User: Which surface of the target does this nanobody cover?

Target, an archaeal TRAM domain-containing protein: MAKSNKFTVVSEQNDHDHAAVRAHPRNETYHIVDYADGTARERVADLPAGSVVQMELSRAGRRSNVWRAESVRVAETDGGVELDG

Starting nanobody: EVQLVESGGGLVQPGGSLTLSCAASGFTVSDEYMAWYRQAPGKKRELVAGILSGGNNSYMDSVKGRFTISRDNAKNSVYLQMNSLRAEDTAVYYCATVLVTYGPFNWVWGQGTLVTVSS

Predicted complex (target, then binder):
């Protein structure tokens, strides 16, 4: 199940490539533990806490609140969104 | 008790192959996110490959086309087939999962299995 939305980075990617993001506007937290490819992983690695990002996430575990970042589009922290399309 | 046990590591020449195994107990691997991580000397532990509960695989770019993660539900095990090994693949490899039964963010790690690729 994929979820595409605007998220704010709550916890920067750590030593195990894990990050946490918060969905807008409901503030649900999503733990990112996996990446579709190296581009997604590197883009998340470059995001400081507070960054606003458009992401597509897929649930990684049936019951666990852990997600794969399928795609990442980096946005400006002031609400600007840079999209390809 | 929840446990992950890795095996299959060893010394191999560049270009060689190894198959790593991760035997799980205390939970069902097909219900969970399962992953292989590795930690090379002087580096942080990094995600190598993952398999979602639904079965979709992902790989770090440097191993795509060379490594394959797979799952055998009957044996409650996950595997990492490593082909065309390179010196930079030398690391301790860990199997990992996250289980909700311990709260929202409880990782389970195996003890690791050493892979040494040496010319």
């Amino acid at each position: 199940m994929a979820k595409s939305n605007k998220f704010t980075v709550v916890s920067e990617q750590n030593d195990h490539d894990h990050a946490a993001v918060r969905a807008h506007p409901r503030n649900e937290t999503y733990h990112i533990v996996d990446y579709a490819d190296g581009t997604a992983r590197e883009r998340v690695a470059d995001l400081p806490a507070g960054s606003v990002v458009q992401m597509e996430l897929s649930r990684a575990g049936r019951r666990s609140n852990v997600w794969r970042a399928e795609s990442v589009r980096v946005a400006e922290t002031d609400g600007g969104v840079e999209l390809d399309g | 008790e929840v446990q992950l046990v890795e095996s299959g590591g060893g010394l191999v020449q560049p270009g060689g192959s190894l198959t790593l195994s991760c035997a799980a107990s205390g939970f069902t691997v097909s219900d969970e996110y399962m992953a292989w991580y590795r930690q090379a000397p002087g580096k942080k532990r990094e995600l190598v490959a993952g398999i979602l509960s639904g079965g979709n695989n992902s790989y770090m770019d440097s191993v795509k086309g060379r490594f394959t993660i797979s799952r055998d539900n009957a044996k409650n095990s996950v595997y990492l087939q490593m082909n065309s090994l390179r010196a930079e693949d030398t690391a301790v490899y860990y199997c990992a999962t996250v289980l909700v039964t311990y709260g929202p963010f409880n990782w389970v790690w195996g003890q690791g299995t050493l892979v040494t690729v040496s010319s």

Advisor: Mostly loops: a histidine-bearing stretch around target H16 and H18, a patch from V33 to D37, and an arginine-rich segment from R59 to R68. Numbering is sequential along each chain, not an antibody scheme. All structures and binding outcomes here are computed, not measured.

User: Quick sanity check on the binder mutation G50K, in CDR2, where glycine's backbone hydrogen-bonds to target R68: predicted gain, loss, or wash?

Advisor: A large loss, with no reliable bound arrangement. There is probably too little room for lysine. The starting design remains the baseline.

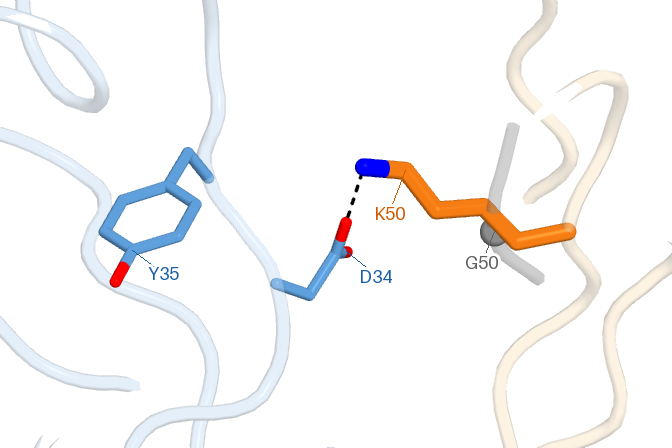
G50K near target D34 and Y35, with the old residue gray, the new one orange and target residues blue. Here and below, any dashes link polar atoms that lie close in one sampled model; some don't hold up in repeat predictions, and the text doesn't count them.

User: Next come Y33W in CDR1, with L52T and S58Y in CDR2. Y33 lies against target V33, D34 and A60, hydrogen-bonding to the first two; L52 touches target A60 and R68; S58 hydrogen-bonds to target D34, Y35 and R68. True or false: predicted binding changes very little.

Advisor: False; it improves, and this variant becomes the baseline. W33 keeps the same neighbors without the hydrogen bonds, T52 retains target A60, and Y58 rests against target Y35 and D37 while hydrogen-bonding to R41. No single mutation can take the credit.

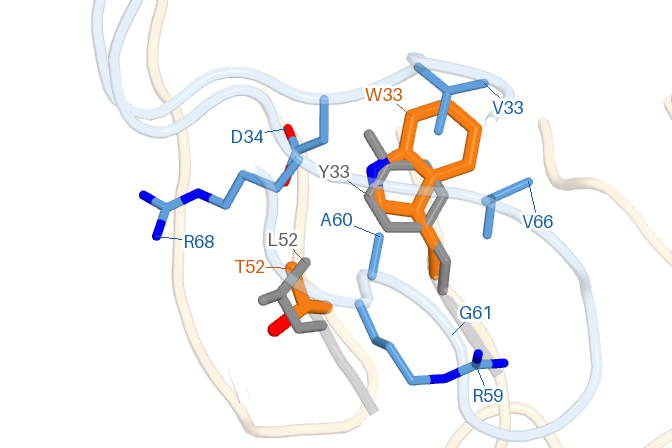
Y33W and L52T beside target V33, D34, A60 and R68.

User: Can Y58F, removing the hydroxyl that bonds to target R41, out-bind the baseline in the predictions?

Advisor: No, it falls far short. The ring still meets target Y35 and D37, but the R41 bond disappears, along with some CDR3 packing. The hydroxyl appears to matter greatly here.

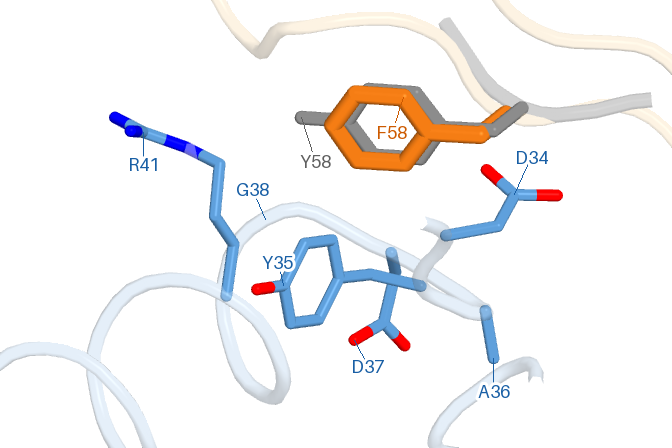
Y58F among target Y35, D37 and R41.

User: N56S changes a CDR2 residue that only grazes target R68. Is the prediction a gain, a loss, or a wash?

Advisor: A wash. Serine is equally peripheral, which probably explains it. The baseline keeps N56.

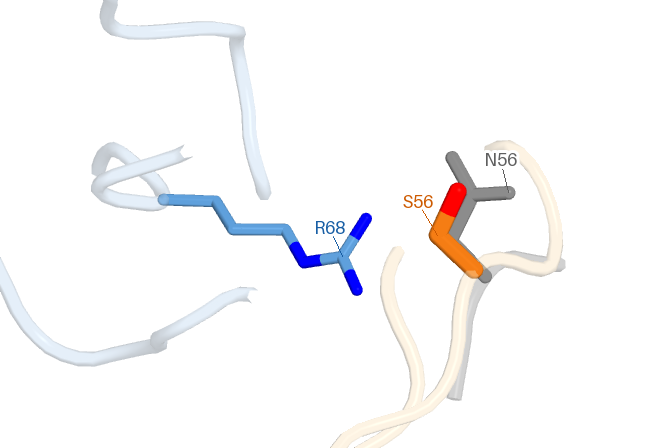
N56S next to target R68.

User: Consider D31Y with W33Q. In CDR1, D31 forms salt bridges with target R62 and R63, while W33 covers target V33, D34 and A60. True or false: modelled binding hardly moves.

Advisor: False; it deteriorates sharply, and no dependable pose emerges. Losing the negative charge, the broad ring, or both could be responsible.

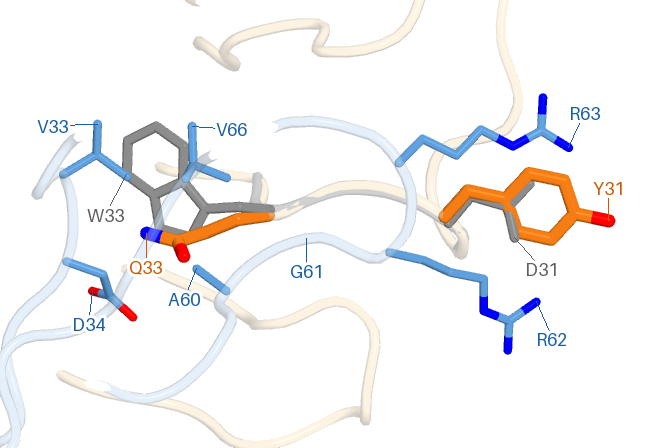
D31Y and W33Q overlaid on the earlier pose, near target V33, D34, R62 and R63.

User: Is W33K alone, replacing that ring over target V33, D34 and A60, expected to beat the baseline?

Advisor: No, it does far worse, without a convincing placement. Although lysine could in principle pair with target D34, this patch seems to need a flat aromatic surface.

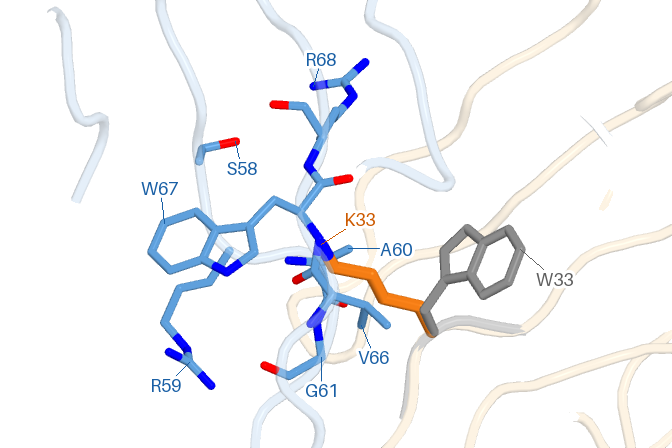
W33K overlaid on the earlier pose, near target A60, V66 and R68.

User: D31W replaces the partner of target R62 and R63, and F105R replaces a CDR3 ring touching target H18, H31 and V66. Together, a computed gain, loss, or wash?

Advisor: A heavy loss. W31 keeps a backbone bond to target R62 and leans on both arginines, but cannot form salt bridges. R105 finds no lasting contact. Either mutation could account for the drop.

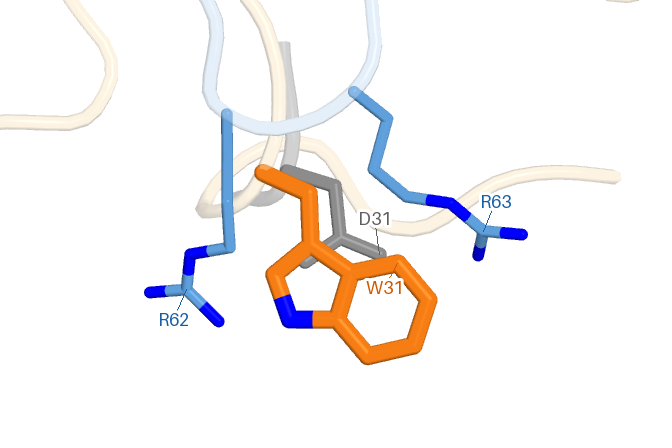
D31W beside target R62 and R63.

User: Now W33Y, L99I and F105L. W33 covers target V33, D34 and A60; in CDR3, L99 skims target S64 and F105 meets target H18, H31 and V66. True or false: predicted binding stays much the same.

Advisor: True, so the baseline stands. Y33 keeps the packing and hydrogen-bonds to target V33 and D34, I99 remains marginal, and L105 holds target H31 and V66. These similar side chains seem able to do similar jobs.

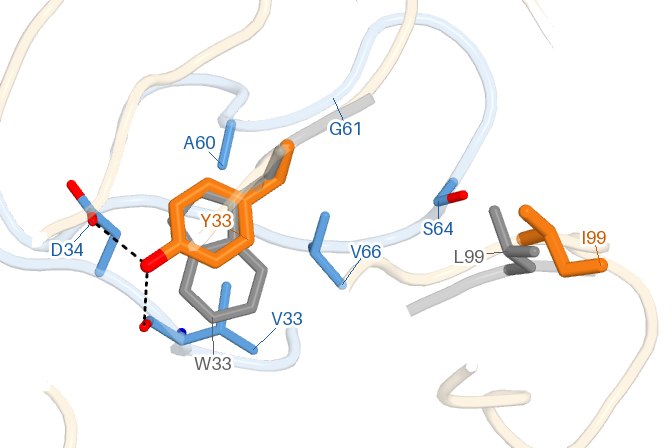
W33Y and L99I with target V33, D34, A60 and S64.

User: Can F105Y, adding a hydroxyl to the ring on target H18, H31 and V66, give better modelled binding than the baseline?

Advisor: No, it falls short. Y105 gains a hydrogen bond to target H18 but loses V66, suggesting that nonpolar packing suits this position better than added polarity.

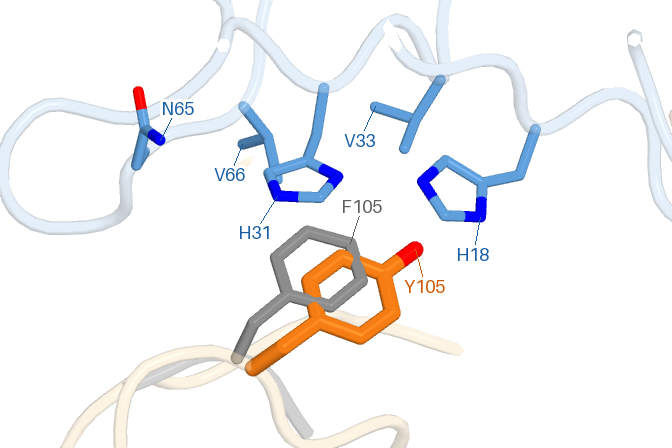
F105Y among target H18, H31 and V66.

User: E32D shortens a CDR1 residue hydrogen-bonded to target S64. It comes with W33Y and F105L, replacing the rings on target V33 and H31, respectively. Predicted gain, loss, or wash?

Advisor: A wash, and none is carried forward. D32 still bonds to target S64 and also touches G61, while Y33 and L105 behave as in their previous pairing. Backbone bonds lost at binder Y37 and V98 may offset the additions.

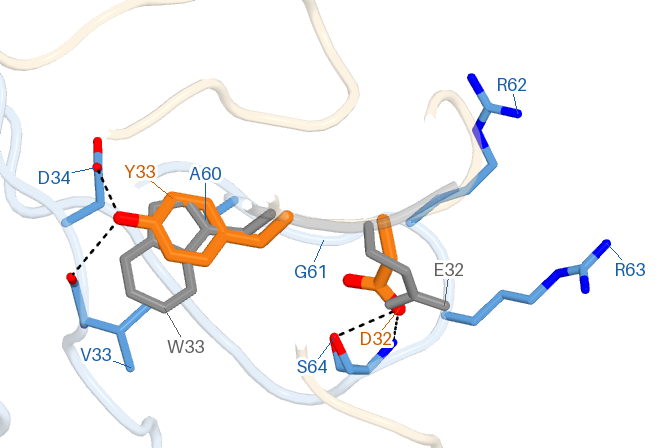
E32D and W33Y near target V33, D34, G61 and S64.

User: W107N removes a large CDR3 ring lying against target H16, H18 and V33. True or false: this makes little difference to computed binding.

Advisor: False; binding is predicted to improve, and W107N joins the baseline. N107 hydrogen-bonds to target H18, and binder P104 now reaches target H31. A small polar side chain may fit beside the histidines more comfortably than tryptophan.

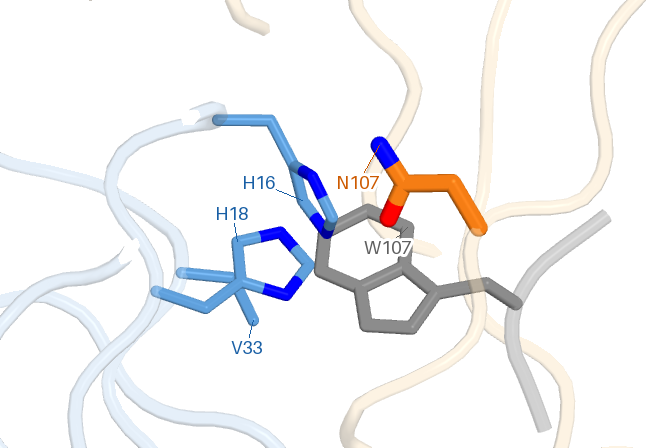
W107N beside target H16, H18 and V33.

User: Take G50S, V98I and L99R. G50 and L99 lightly brush target D34 and S64, respectively; V98 touches target V66 and bonds to S64 through its backbone. Is this variant predicted to out-bind the baseline?

Advisor: No, it falls far behind, with no trustworthy pose. Extra bulk at binder position 50 or 98 might crowd the interface, but there are no contacts to confirm that.

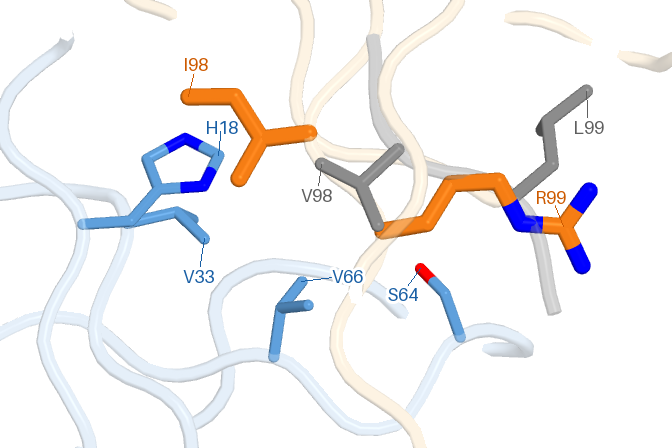
V98I and L99R overlaid on the earlier pose, near target S64 and V66.

User: Quick check on T52R, Y58W and F105V. T52 touches target A60, Y58 engages target Y35, D37 and R41, and F105 now meets target A20 and H31. Expected gain, loss, or wash?

Advisor: A large loss, and the binder has no well-defined placement. Losing the hydroxyl at 58 is one suspect, given Y58F, though the bulky arginine and smaller valine may contribute.

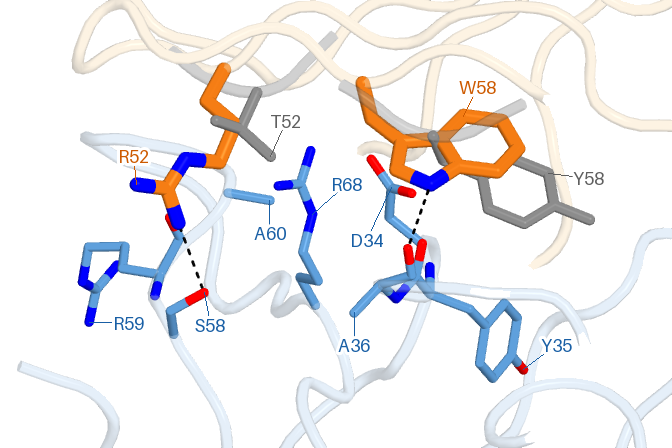
T52R and Y58W near target D34, Y35, A60 and R68.

User: Y58S gives up the ring on target Y35 and D37 and the bond to R41. It comes with P104N in CDR3, where proline touches target H31 and its backbone bonds to H18. True or false: predicted binding barely changes.

Advisor: False; it improves, and both mutations enter the baseline. S58, the starting residue, hydrogen-bonds to target D34, R68 and the Y35 backbone, and touches A36. N104 has no persistent contact. Serine's compact polar network is a plausible explanation, although its effect is not isolated.

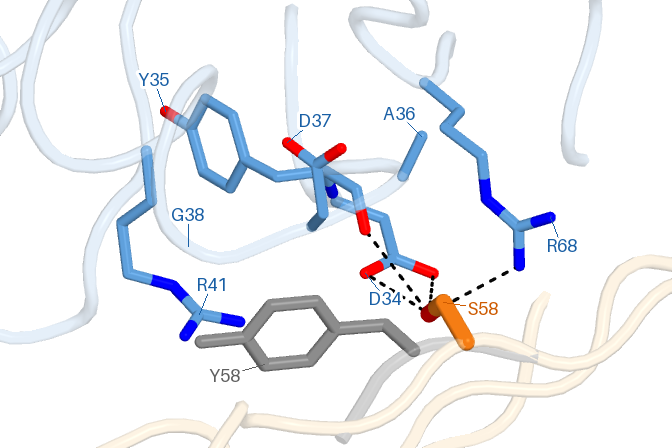
Y58S among target D34, Y35, A36, R41 and R68.

User: E32 bonds to target S64, I51 in CDR2 grazes target R68, and S58 holds that network. Can E32Q, I51E and S58V together outdo the baseline in predicted binding?

Advisor: No, they do much worse, yielding no credible complex. Valine cannot make serine's side-chain bonds, and a charge at the usually buried position 51 could disturb the nanobody itself. E32Q's share is unknown.

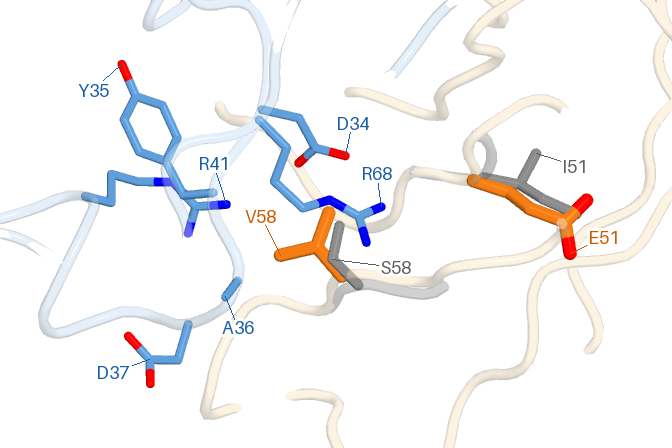
I51E and S58V overlaid on the earlier pose, near target D34, Y35 and R68.

User: What about W33S, N57D and V98I? W33 covers target V33, D34 and A60, N57 in CDR2 skims target R68, and V98 touches target V66. Modelled gain, loss, or wash?

Advisor: A severe loss, with the pose left uncertain. That fits the other variants lacking an aromatic residue at 33, though V98I also appears in an earlier large loss.

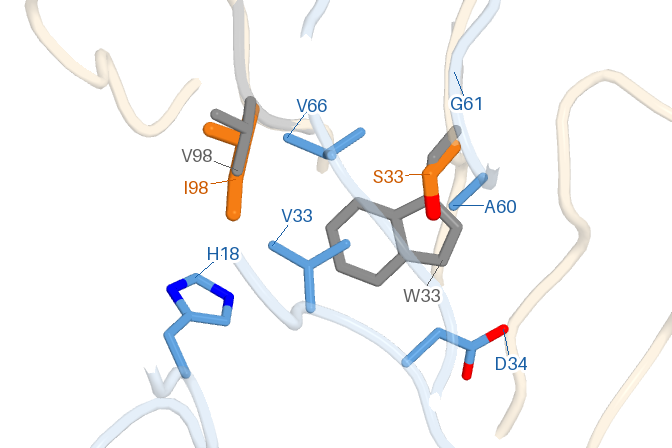
W33S and V98I with target V33, D34, A60 and V66.

User: Next are D31E, S53P and N57Q. D31 pairs with target R62, S53 in CDR2 bonds to the backbone of target A60 and R62, and N57 scarcely reaches target R68. True or false: predicted binding is nearly unchanged.

Advisor: False; it drops steeply, and no reliable pose remains. Proline lacks both serine's hydroxyl and a backbone NH, so it may break the pairing with this loop. The other mutations cannot be excluded.

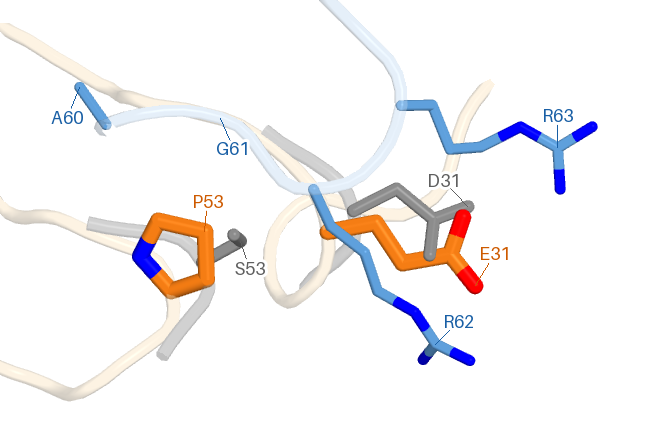
D31E and S53P along target A60, G61, R62 and R63.

User: E32 bonds to target S64, S58 to target D34, Y35 and R68, and L99 just brushes target S64. Can a variant with E32D, S58M and L99V out-bind the baseline in the predictions?

Advisor: No, it falls far short. D32 keeps a bond to target S64 and adds a salt bridge with R63, while V99 stays peripheral. M58 touches target D34, Y35 and R68 without hydrogen bonds, which is probably the main cost.

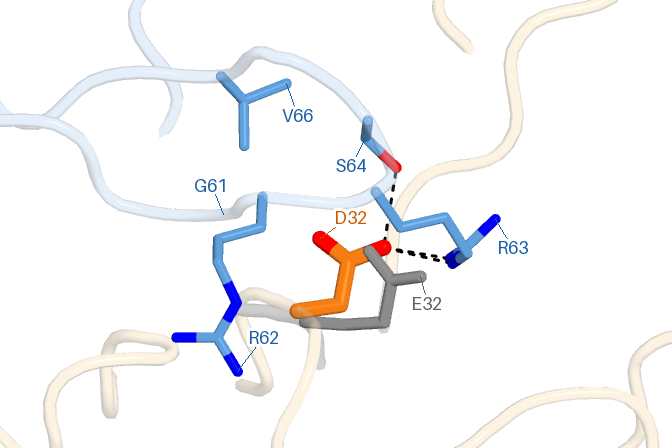
E32D near target R63 and S64.

User: Which design comes out best overall?

Advisor: The one carrying Y33W, L52T, P104N and W107N, which has a confidently modelled interface and is predicted to bind far better than the start.

Its sequence: EVQLVESGGGLVQPGGSLTLSCAASGFTVSDEWMAWYRQAPGKKRELVAGITSGGNNSYMDSVKGRFTISRDNAKNSVYLQMNSLRAEDTAVYYCATVLVTYGNFNNVWGQGTLVTVSS

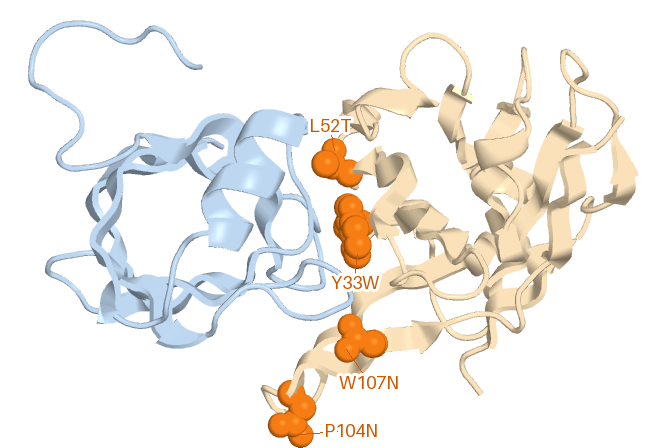
The whole final complex, with the target pale blue, the binder pale orange and side chains that differ from the start as orange spheres.

User: What does this target want from a binder?

Advisor: The predictions favor an aromatic residue at binder position 33, tryptophan or tyrosine, over target V33, D34 and A60. At 58 they favor a hydroxyl, with serine linking target D34, Y35 and R68 in the best design. Binder D31, E32 and S53 supply acidic and hydrogen-bonding partners for the target's A60 to S64 loop, though none is varied alone.

In CDR3, they favor asparagine over tryptophan at 107, beside target H16 and H18, and a sizeable nonpolar residue at 105 against target H31 and V66: phenylalanine, or possibly leucine.

They argue against lysine at 33 or 50, phenylalanine at 58 and tyrosine at 105. Less certainly, because the evidence comes from combined mutations, they also disfavor other nonaromatic residues at 33, other hydroxyl-free residues at 58, replacing D31, proline at 53 and isoleucine at 98.